Mutations in a minibinder designed against a Sel1 repeat protein

The target was a Sel1 repeat family protein from Pseudomonadota, possibly a single domain of it. Its site was a largely helical surface with adjoining loops, mixing nonpolar and charged side chains. The binder had 64 residues and three helices.

Target sequence: MKTIEEIKKNLEFTCVHEKRPPLSEETQQLYNYALHRDLNHMWPGQRGDGFWDELLPYYRIAAANGDYKANIRLQFLLSDGWTKVPDIEAETEVHKLYKMLHKQLPATAYYLLKGYIEDGYGVSAPPDSELAFLRKAADMGSREAQYVLAEKIAWVDDEPTREFRLDLMRKIHQCASEQGQGLLL

Starting binder sequence: MLISNDDVKELWRERFIEIYEELKKNTGYSKDSIYYVLRYFHTHLGFDFDDVIEVANEIMKEKQ

Backbone model:
């Protein structure tokens, strides 16, 4: 059985937020162009209708130029099947995009990796590794990972650790919502 | 290709509101709807989390 001190150590959390490097307006021009069209189409859009394929050249160039927003969007479009890119090519491109993103925004990348492991997309990983990557992303400052981790901790019903887990959940949730005010909800 | 950062911000604010209102209409609970829209804009569209939270907070103040 774990000691109280081992339990406390596993429940420790230090609040960190991943900072995004600033991007010049010039660097963002292709993402802005593609995203403007993207946002105007998305609600009648259907998988594989060819629309998002027209945006790929813009997102690809933007991502190659360091626009991590374009990288993230492109990974989603390819991995979630919104384009006509064949699955093998899409997975190959997502792998390259992931490696680039990991250098720019490692916490965000680990959160995406957690999702890929859950979905069995492009990775072979041991069972239960998605929780470890979720925790790593939250520790490194992914705000979304922090929200998701706090929710998972809240659902664990283990009486001997309950008070420590609730304290941890509150700390993580406060960290995730911290902008000086948090969400009004 | 002269889409400014401001033009994009106006459009995604409009889309944020549309998605939020549609989800709220279908689920009846605004808290879950806001979390879904935050995650969509941050994780699927790539927006900075602080920018998306700022808009979410403005919407919730106006709707209260």
């Amino acid at each position: 059985m774990k000691t109280i001190e081992e339990i406390k150590k596993n429940l420790e959390f230090t609040c960190v937020h991943e900072k995004r490097p600033p991007l010049s307006e010039e660097t963002q021009q292709l993402y802005n162009y593609a995203l403007h069209r993207d946002l105007n189409h998305m609600w009648p859009g259907q998988r594989g209708d060819g629309f998002w394929d027209e945006l790929l050249p813009y997102y690809r160039i933007a991502a190659a130029n360091g626009d991590y927003k374009a990288n993230i969007r492109l990974q989603f479009l390819l991995s979630d099947g919104w384009t006509k890119v064949p699955d093998i090519e899409a997975e190959t491109e997502v792998h390259k995009l992931y490696k680039m993103l990991h250098k720019q925004l490692p916490a965000t990348a680990y959160y995406l990796l957690k999702g890929y492991i859950e979905d069995g997309y492009g990775v072979s990983a041991p069972p239960d590794s998605e929780l470890a990557f979720l925790r790593k992303a939250a520790d490194m400052g992914s705000r979304e990972a922090q929200y998701v981790l706090a929710e998972k901790i809240a659902w664990v019903d283990d009486e001997p650790t309950r008070e420590f887990r609730l304290d941890l959940m509150r700390k993580i949730h406060q960290c995730a919502s911290e902008q000086g005010q948090g969400l009004l909800l | 290709m002269l889409i400014s950062n401001d033009d994009v911000k106006e459009l995604w604010r409009e889309r944020f509101i549309e998605i939020y209102e549609e989800l709220k209409k279908n689920t009846g609970y605004s808290k879950d709807s806001i979390y879904y829209v935050l995650r969509y804009f941050h994780t699927h569209l790539g927006f900075d989390f602080d920018d998306v939270i700022e808009v979410a907070n403005e919407i919730m103040k106006e709707k209260q």

All structures and binding effects described here came from calculation rather than experiment. Each mutant was made from, and compared with, the reference, meaning the best design up to that point. Mutations always refer to binder residues.

1. Leu45 to Val, Phe49 to Arg and Lys61 to Ala left predicted binding about the same. At the end of helix 2, Val45 kept a backbone hydrogen bond to target Tyr31 but traded target Met42 and Arg73 for Leu35. In helix 3, Arg49 formed a salt bridge with target Glu144 while sitting near the like-charged Arg143, and Ala61 gave up only a marginal contact. Binder Arg39 and Thr43 lost their bonds to target Glu144, so gains and losses may have cancelled.

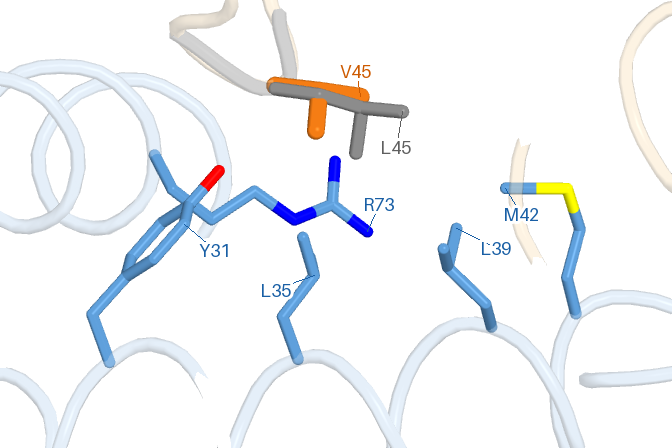
Leu45 to Val near target Tyr31, Leu35, Met42 and Arg73, with the old side chain gray, the new one orange and target residues blue. Here and below, any dashes link polar atoms that lie close in one sampled model; the text goes by what most predictions agree on, which may be fewer bonds.

2. With Arg15 to Met, Phe49 to Tyr and Asn57 to Leu, the modelled interface deteriorated severely. No reliable binding arrangement emerged. Arg15 in helix 1 had hydrogen-bonded to target Leu39 and Asn40, and Asn57 in helix 3 to the backbone of target Gly182. Nonpolar replacements could not supply those bonds, although the change at Phe49 may also have contributed.

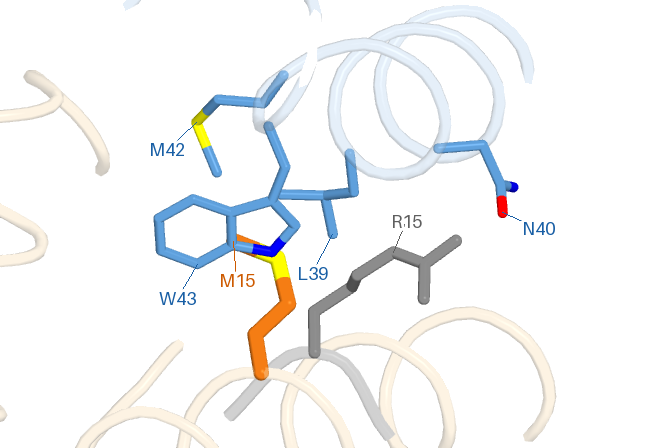
Arg15 to Met near target Leu39, Asn40, Met42 and Trp43.

3. Arg15 to Lys together with Tyr40 to Phe made little difference in the prediction. Lys15 still lay against target Leu39, though without arginine's hydrogen bonds, which therefore seemed dispensable here. In helix 2, Phe40 touched target Met42 as tyrosine had.

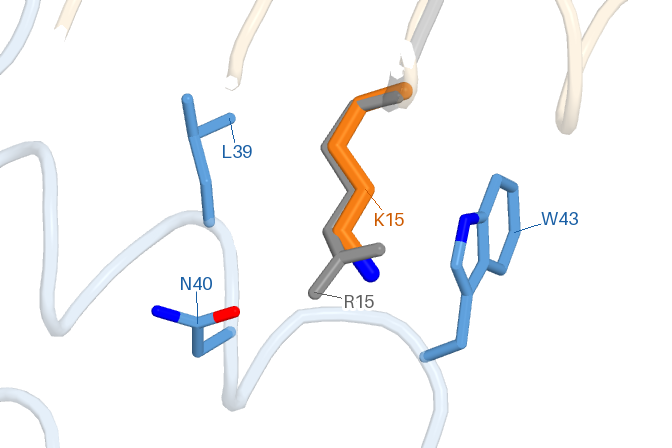
Arg15 to Lys near target Leu39, Asn40 and Trp43.

4. Lys31 to Pro was predicted to weaken binding. Both residues touched target Leu185, but binder Ile34 lost its contact with that leucine, while Asn57 gained one with target Leu184. Proline restricts the backbone and may have disturbed this early part of helix 2.

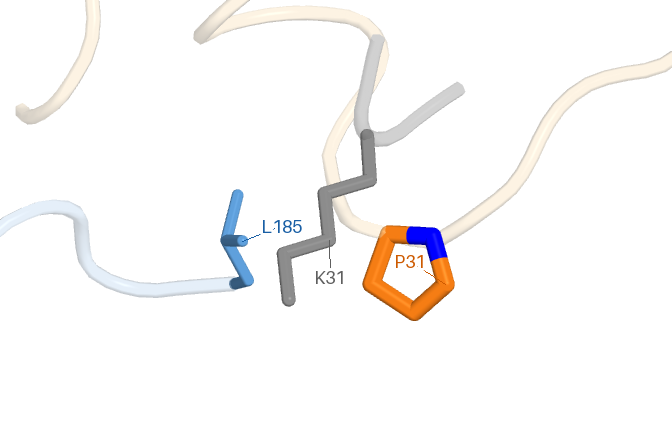
Lys31 to Pro beside target Leu185.

5. The mutant combining Ile34 to Thr and Phe47 to Tyr came out behind in the prediction. In helix 2, the smaller, more polar Thr34 touched target Leu183 instead of Leu185. In the loop after that helix, Tyr47 kept target Leu35 but lost Tyr31, and its hydroxyl found no target partner. Hydrogen bonds to target Asn40 and Arg73 disappeared elsewhere, while one to Trp43 appeared. Neither mutation could be blamed separately.

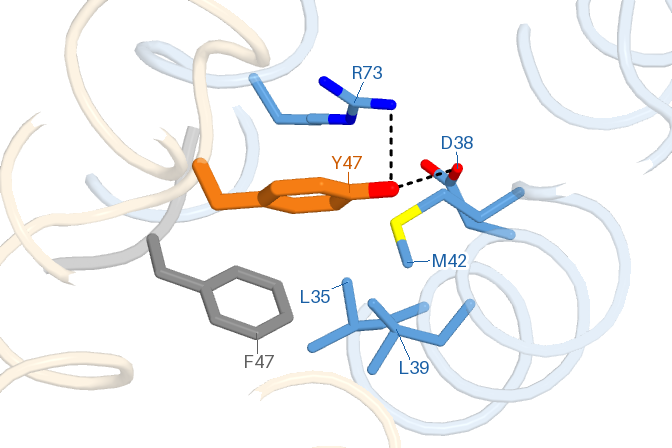
Phe47 to Tyr near target Leu35, Asp38 and Arg73, with the old binder laid onto the new pose.

6. Asn5 to Tyr and Leu45 to Ile left the modelled interface about as good as before. Early in helix 1, Tyr5 exchanged a hydrogen bond with target Asn32 for packing against Tyr31 and Lys69. Ile45 preserved the backbone bond to target Tyr31, which needs no particular side chain. Extra packing along helix 1 brought no net benefit.

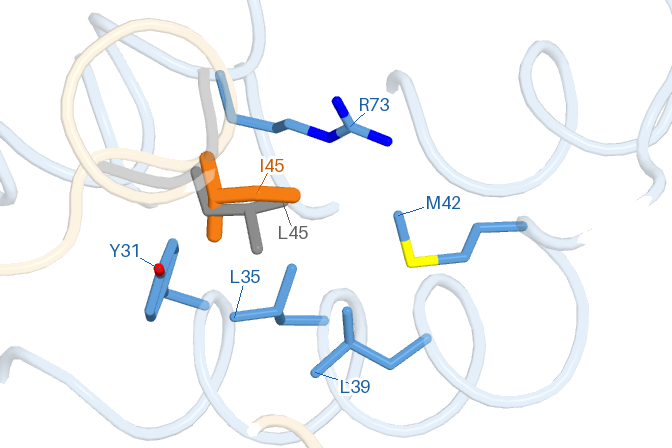
Leu45 to Ile near target Tyr31, Leu35, Met42 and Arg73.

7. Arg15 to Val, Glu54 to Thr and Asn57 to Tyr came out far behind in the prediction. The binder could not be placed with confidence. Glu54 in helix 3 had made no lasting target contact, whereas positions 15 and 57 lost hydrogen-bonding residues, as in mutant 2. Those shared positions were plausible causes, though valine and threonine also suit helices poorly.

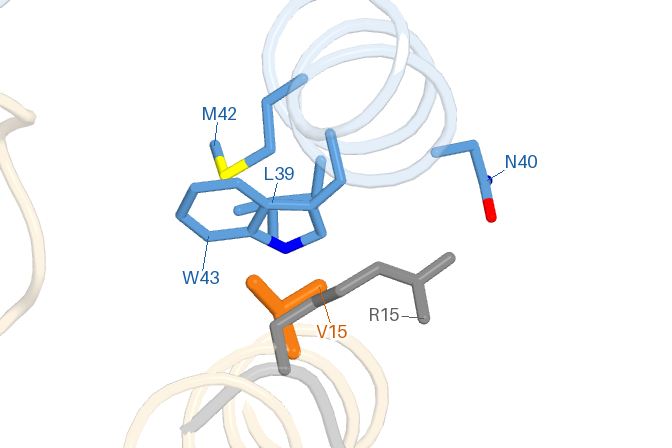
Arg15 to Val near target Leu39, Asn40 and Trp43, with the mutant laid onto the earlier design's pose.

8. Ile19 to Phe with Ile53 to Tyr was predicted to strengthen binding, and this mutant became the reference. In helix 1, Phe19 kept target Trp43 and added Met42. In helix 3, Tyr53 moved from target Leu183 to Ser177 and Gly180, while binder Lys61 took up contact with Leu183. The larger aromatic side chains probably covered more surface, but their contributions were not separated.

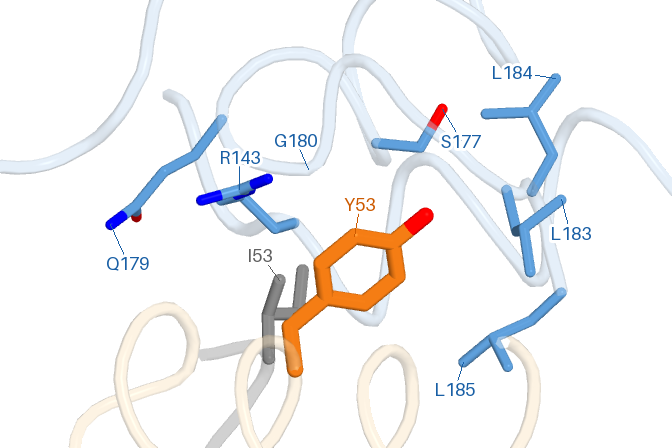
Ile53 to Tyr near target Ser177, Gly180 and Leu183.

9. On Tyr40 to Phe alone, the modelled interface deteriorated. Tyr40 now touched target Met42 and Phe76, whereas Phe40 reached only Met42. Binder Lys61 also lost target Leu183, although Tyr53 gained a hydrogen bond to the backbone of target Ser177. Since the same mutation had been tolerated in mutant 3, its cost appeared to depend on the surrounding sequence.

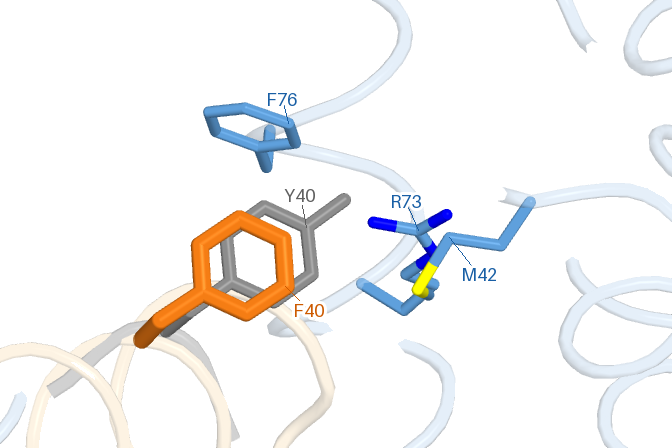
Tyr40 to Phe near target Met42, Arg73 and Phe76.

10. Asn5 to Asp, His44 to Asp and Phe47 to Tyr were together predicted to weaken binding greatly. Asp5 kept the hydrogen bond to target Asn32, and Asp44 in helix 2 kept histidine's contacts with target Arg73 and Phe76. Tyr47 lost a backbone bond to target Arg20, and contacts of binder Ile3, Tyr53 and Lys61 also lapsed. Placing a carboxylate against target Phe76 may have been costly, but the contacts did not fully explain so large a drop.

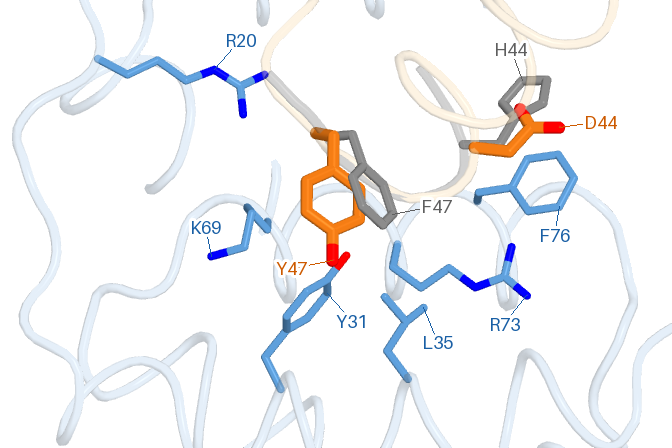
Phe47 to Tyr and His44 to Asp near target Arg20, Leu35, Arg73 and Phe76.

11. Arg15 to Lys and Tyr35 to Lys came out level in the prediction. Lys15 again retained only packing on target Leu39. In helix 2, Tyr35 had merely grazed target Tyr147 and Glu151, whereas Lys35 lay against Tyr147 and hydrogen-bonded to it, perhaps offsetting the bonds lost at position 15.

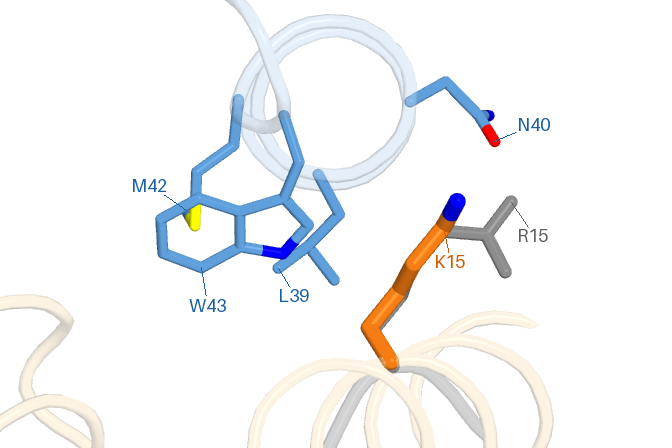
Arg15 to Lys beside target Leu39, Asn40, Met42 and Trp43.

12. With Leu11 to Ala, Tyr35 to Lys and Phe47 to Tyr, the modelled interface improved, giving a new reference. Ala11 in helix 1 kept target Leu39 but released His36, and Lys35 touched target Leu185. Tyr47 now sat among target Leu35, Leu39 and Met42 and hydrogen-bonded to Asp38 and Arg73, suiting a ring with a polar tip. Binder Arg39 switched its salt bridge from target Glu144 to Glu151. Tyr47 had made neither hydrogen bond in mutants 5 and 10, so the smaller Ala11 may have let it settle, though no mutant isolated this effect.

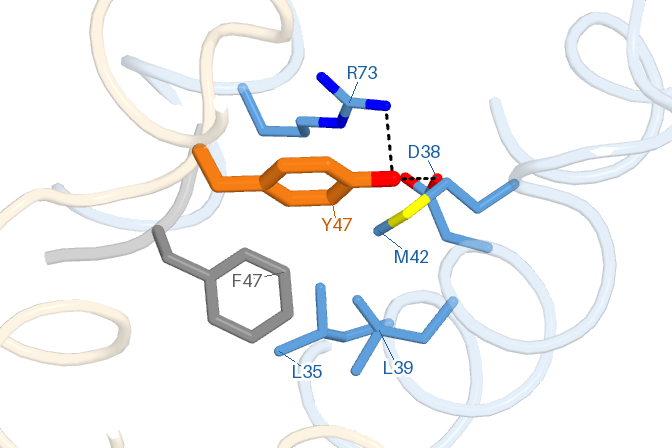
Phe47 to Tyr among target Leu35, Asp38, Leu39, Met42 and Arg73, with the old binder laid onto the new pose.

13. Ile3 to Val had no clear effect on predicted binding. In the N-terminal loop, valine covered target Asn32, Tyr33 and His36 just as isoleucine had, suggesting that the extra carbon was unnecessary.

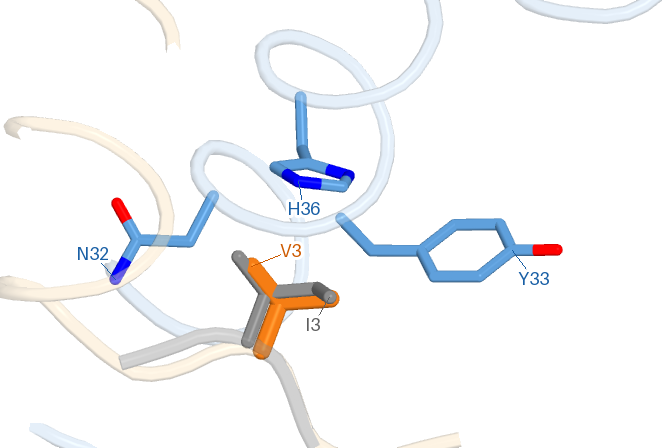
Ile3 to Val against target Asn32, Tyr33 and His36.

14. Arg39 to Ile came out ahead in the prediction and was carried forward. This helix 2 position gave up its salt bridge with target Glu151 and packed against Tyr147. The binder shifted, bringing its Tyr36 onto target Tyr147 and Glu151 and its Tyr40 onto target Val148, while helix 1 lost contacts with target Asn40, Met42 and Trp43. A compact hydrophobic side chain apparently let helix 2 fit better, outweighing the lost charge pair.

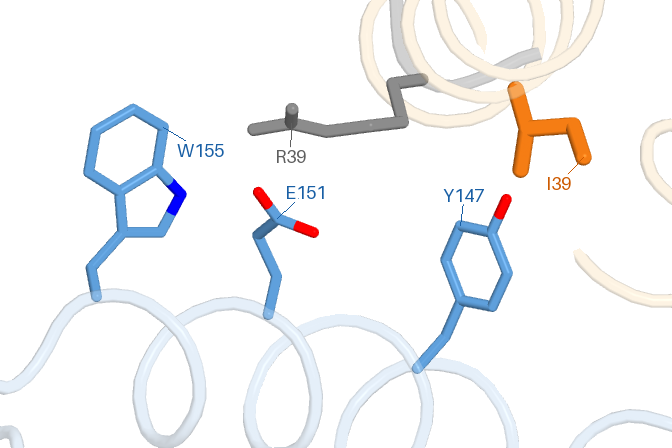
Arg39 to Ile near target Tyr147, Glu151 and Trp155.

15. Arg15 to Lys combined with Thr43 to Tyr was predicted to weaken binding. Lys15 lost the hydrogen bond to the backbone of target Leu39 but added contact with Met42. In helix 2, Tyr43 reached target Tyr111 and Val148 and bonded to the Glu144 backbone. The binder moved again, and despite new polar contacts, its Tyr36 and Tyr40 lost the packing gained in mutant 14. Lys15 had been tolerated before, making the bulky Tyr43 the likelier cause.

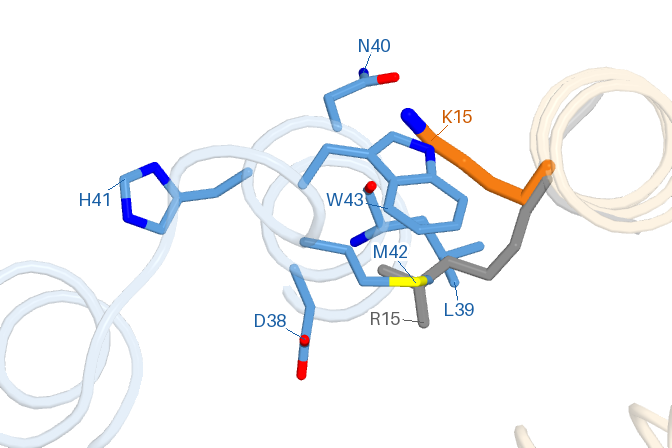
Arg15 to Lys near target Asp38, Leu39, Asn40 and Met42.

16. Ile3 to Val with Tyr53 to Leu left predicted binding essentially unchanged. Val3 retained its packing, though not a backbone bond to target Asn32. Leu53 still touched target Ser177 but lost tyrosine's hydrogen bond to it and the contact with Tyr147. Binder Thr43 also lost its bond to target Glu144. The contacts did not explain why these losses cost so little.

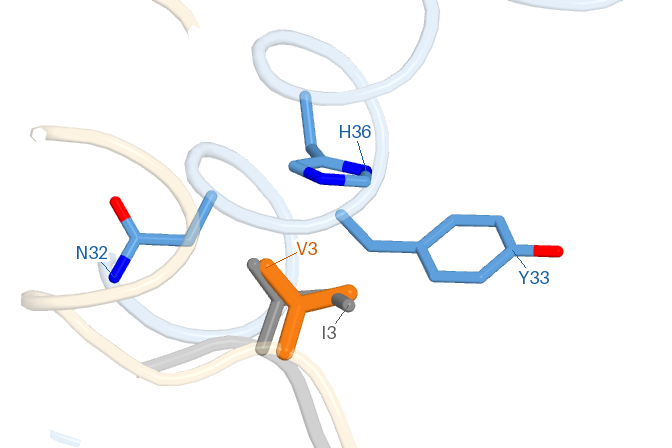
Ile3 to Val beside target Asn32, Tyr33 and His36.

17. Asn5 to Asp and Asn57 to Ser neither improved nor worsened the modelled interface appreciably. Asp5 kept the hydrogen bond to target Asn32 but lost one to the Leu183 backbone, consistent with aspartate lacking a side-chain donor. Position 57 no longer made lasting target contact with either residue, which probably explained its tolerance.

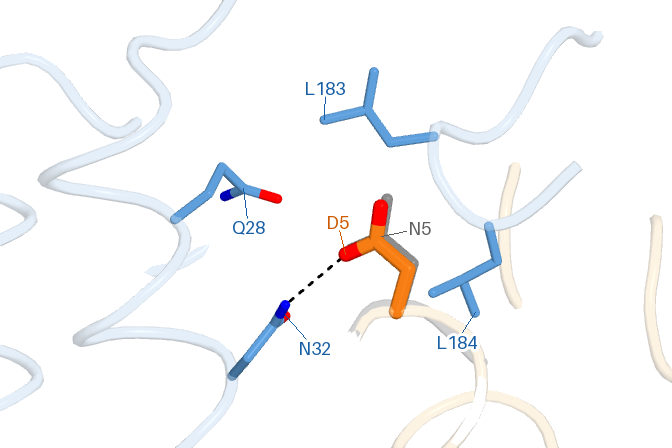
Asn5 to Asp near target Gln28, Asn32, Leu183 and Leu184.

The best design was mutant 14, which came out far ahead of the starting binder in the prediction and had a confidently modelled interface. It carried Leu11 to Ala, Ile19 to Phe, Tyr35 to Lys, Arg39 to Ile, Phe47 to Tyr and Ile53 to Tyr, although Phe19 and Lys35 were not among its interface contacts.

Final binder sequence: MLISNDDVKEAWRERFIEFYEELKKNTGYSKDSIKYVLIYFHTHLGYDFDDVYEVANEIMKEKQ

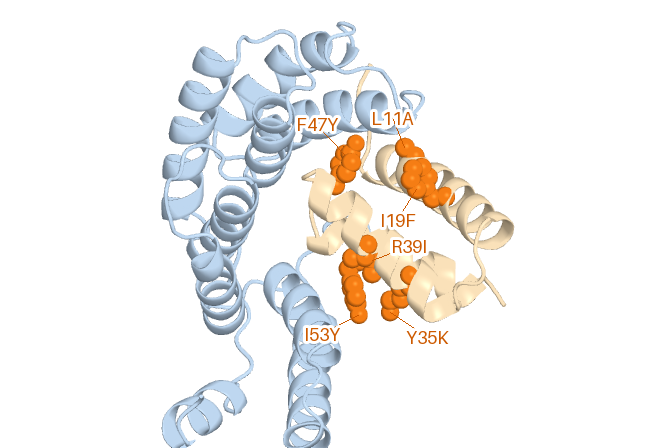
The final complex, with the target pale blue, the binder pale orange and side chains that differ from the start as orange spheres.

The predictions favored a binder that covered two helical patches of the target. On one, binder Tyr47, accompanied by the small Ala11, packed on target Leu35 and Leu39 and hydrogen-bonded to Asp38 and Arg73. Nearby, isoleucine or valine served at binder position 3, and arginine at 15, with lysine often tolerated. On the other, target Tyr147 and Val148 were best met by hydrophobic and aromatic side chains at binder positions 36, 39, 40 and 49, with tyrosine or leucine at 53 against target Ser177. Around these patches, binder Asp48, Asp50 and Asp51 paired with target Arg20, Arg143 and Lys69, although these aspartates were never varied.

The predictions disfavored proline at binder position 31 and, once its ring reached target Phe76, removal of the hydroxyl from binder Tyr40. On the weaker evidence of combined mutations, they also argued against threonine at 34, a bulky ring at 43, aspartate at 44, and a nonpolar residue at 15 paired with a large hydrophobic one at 57.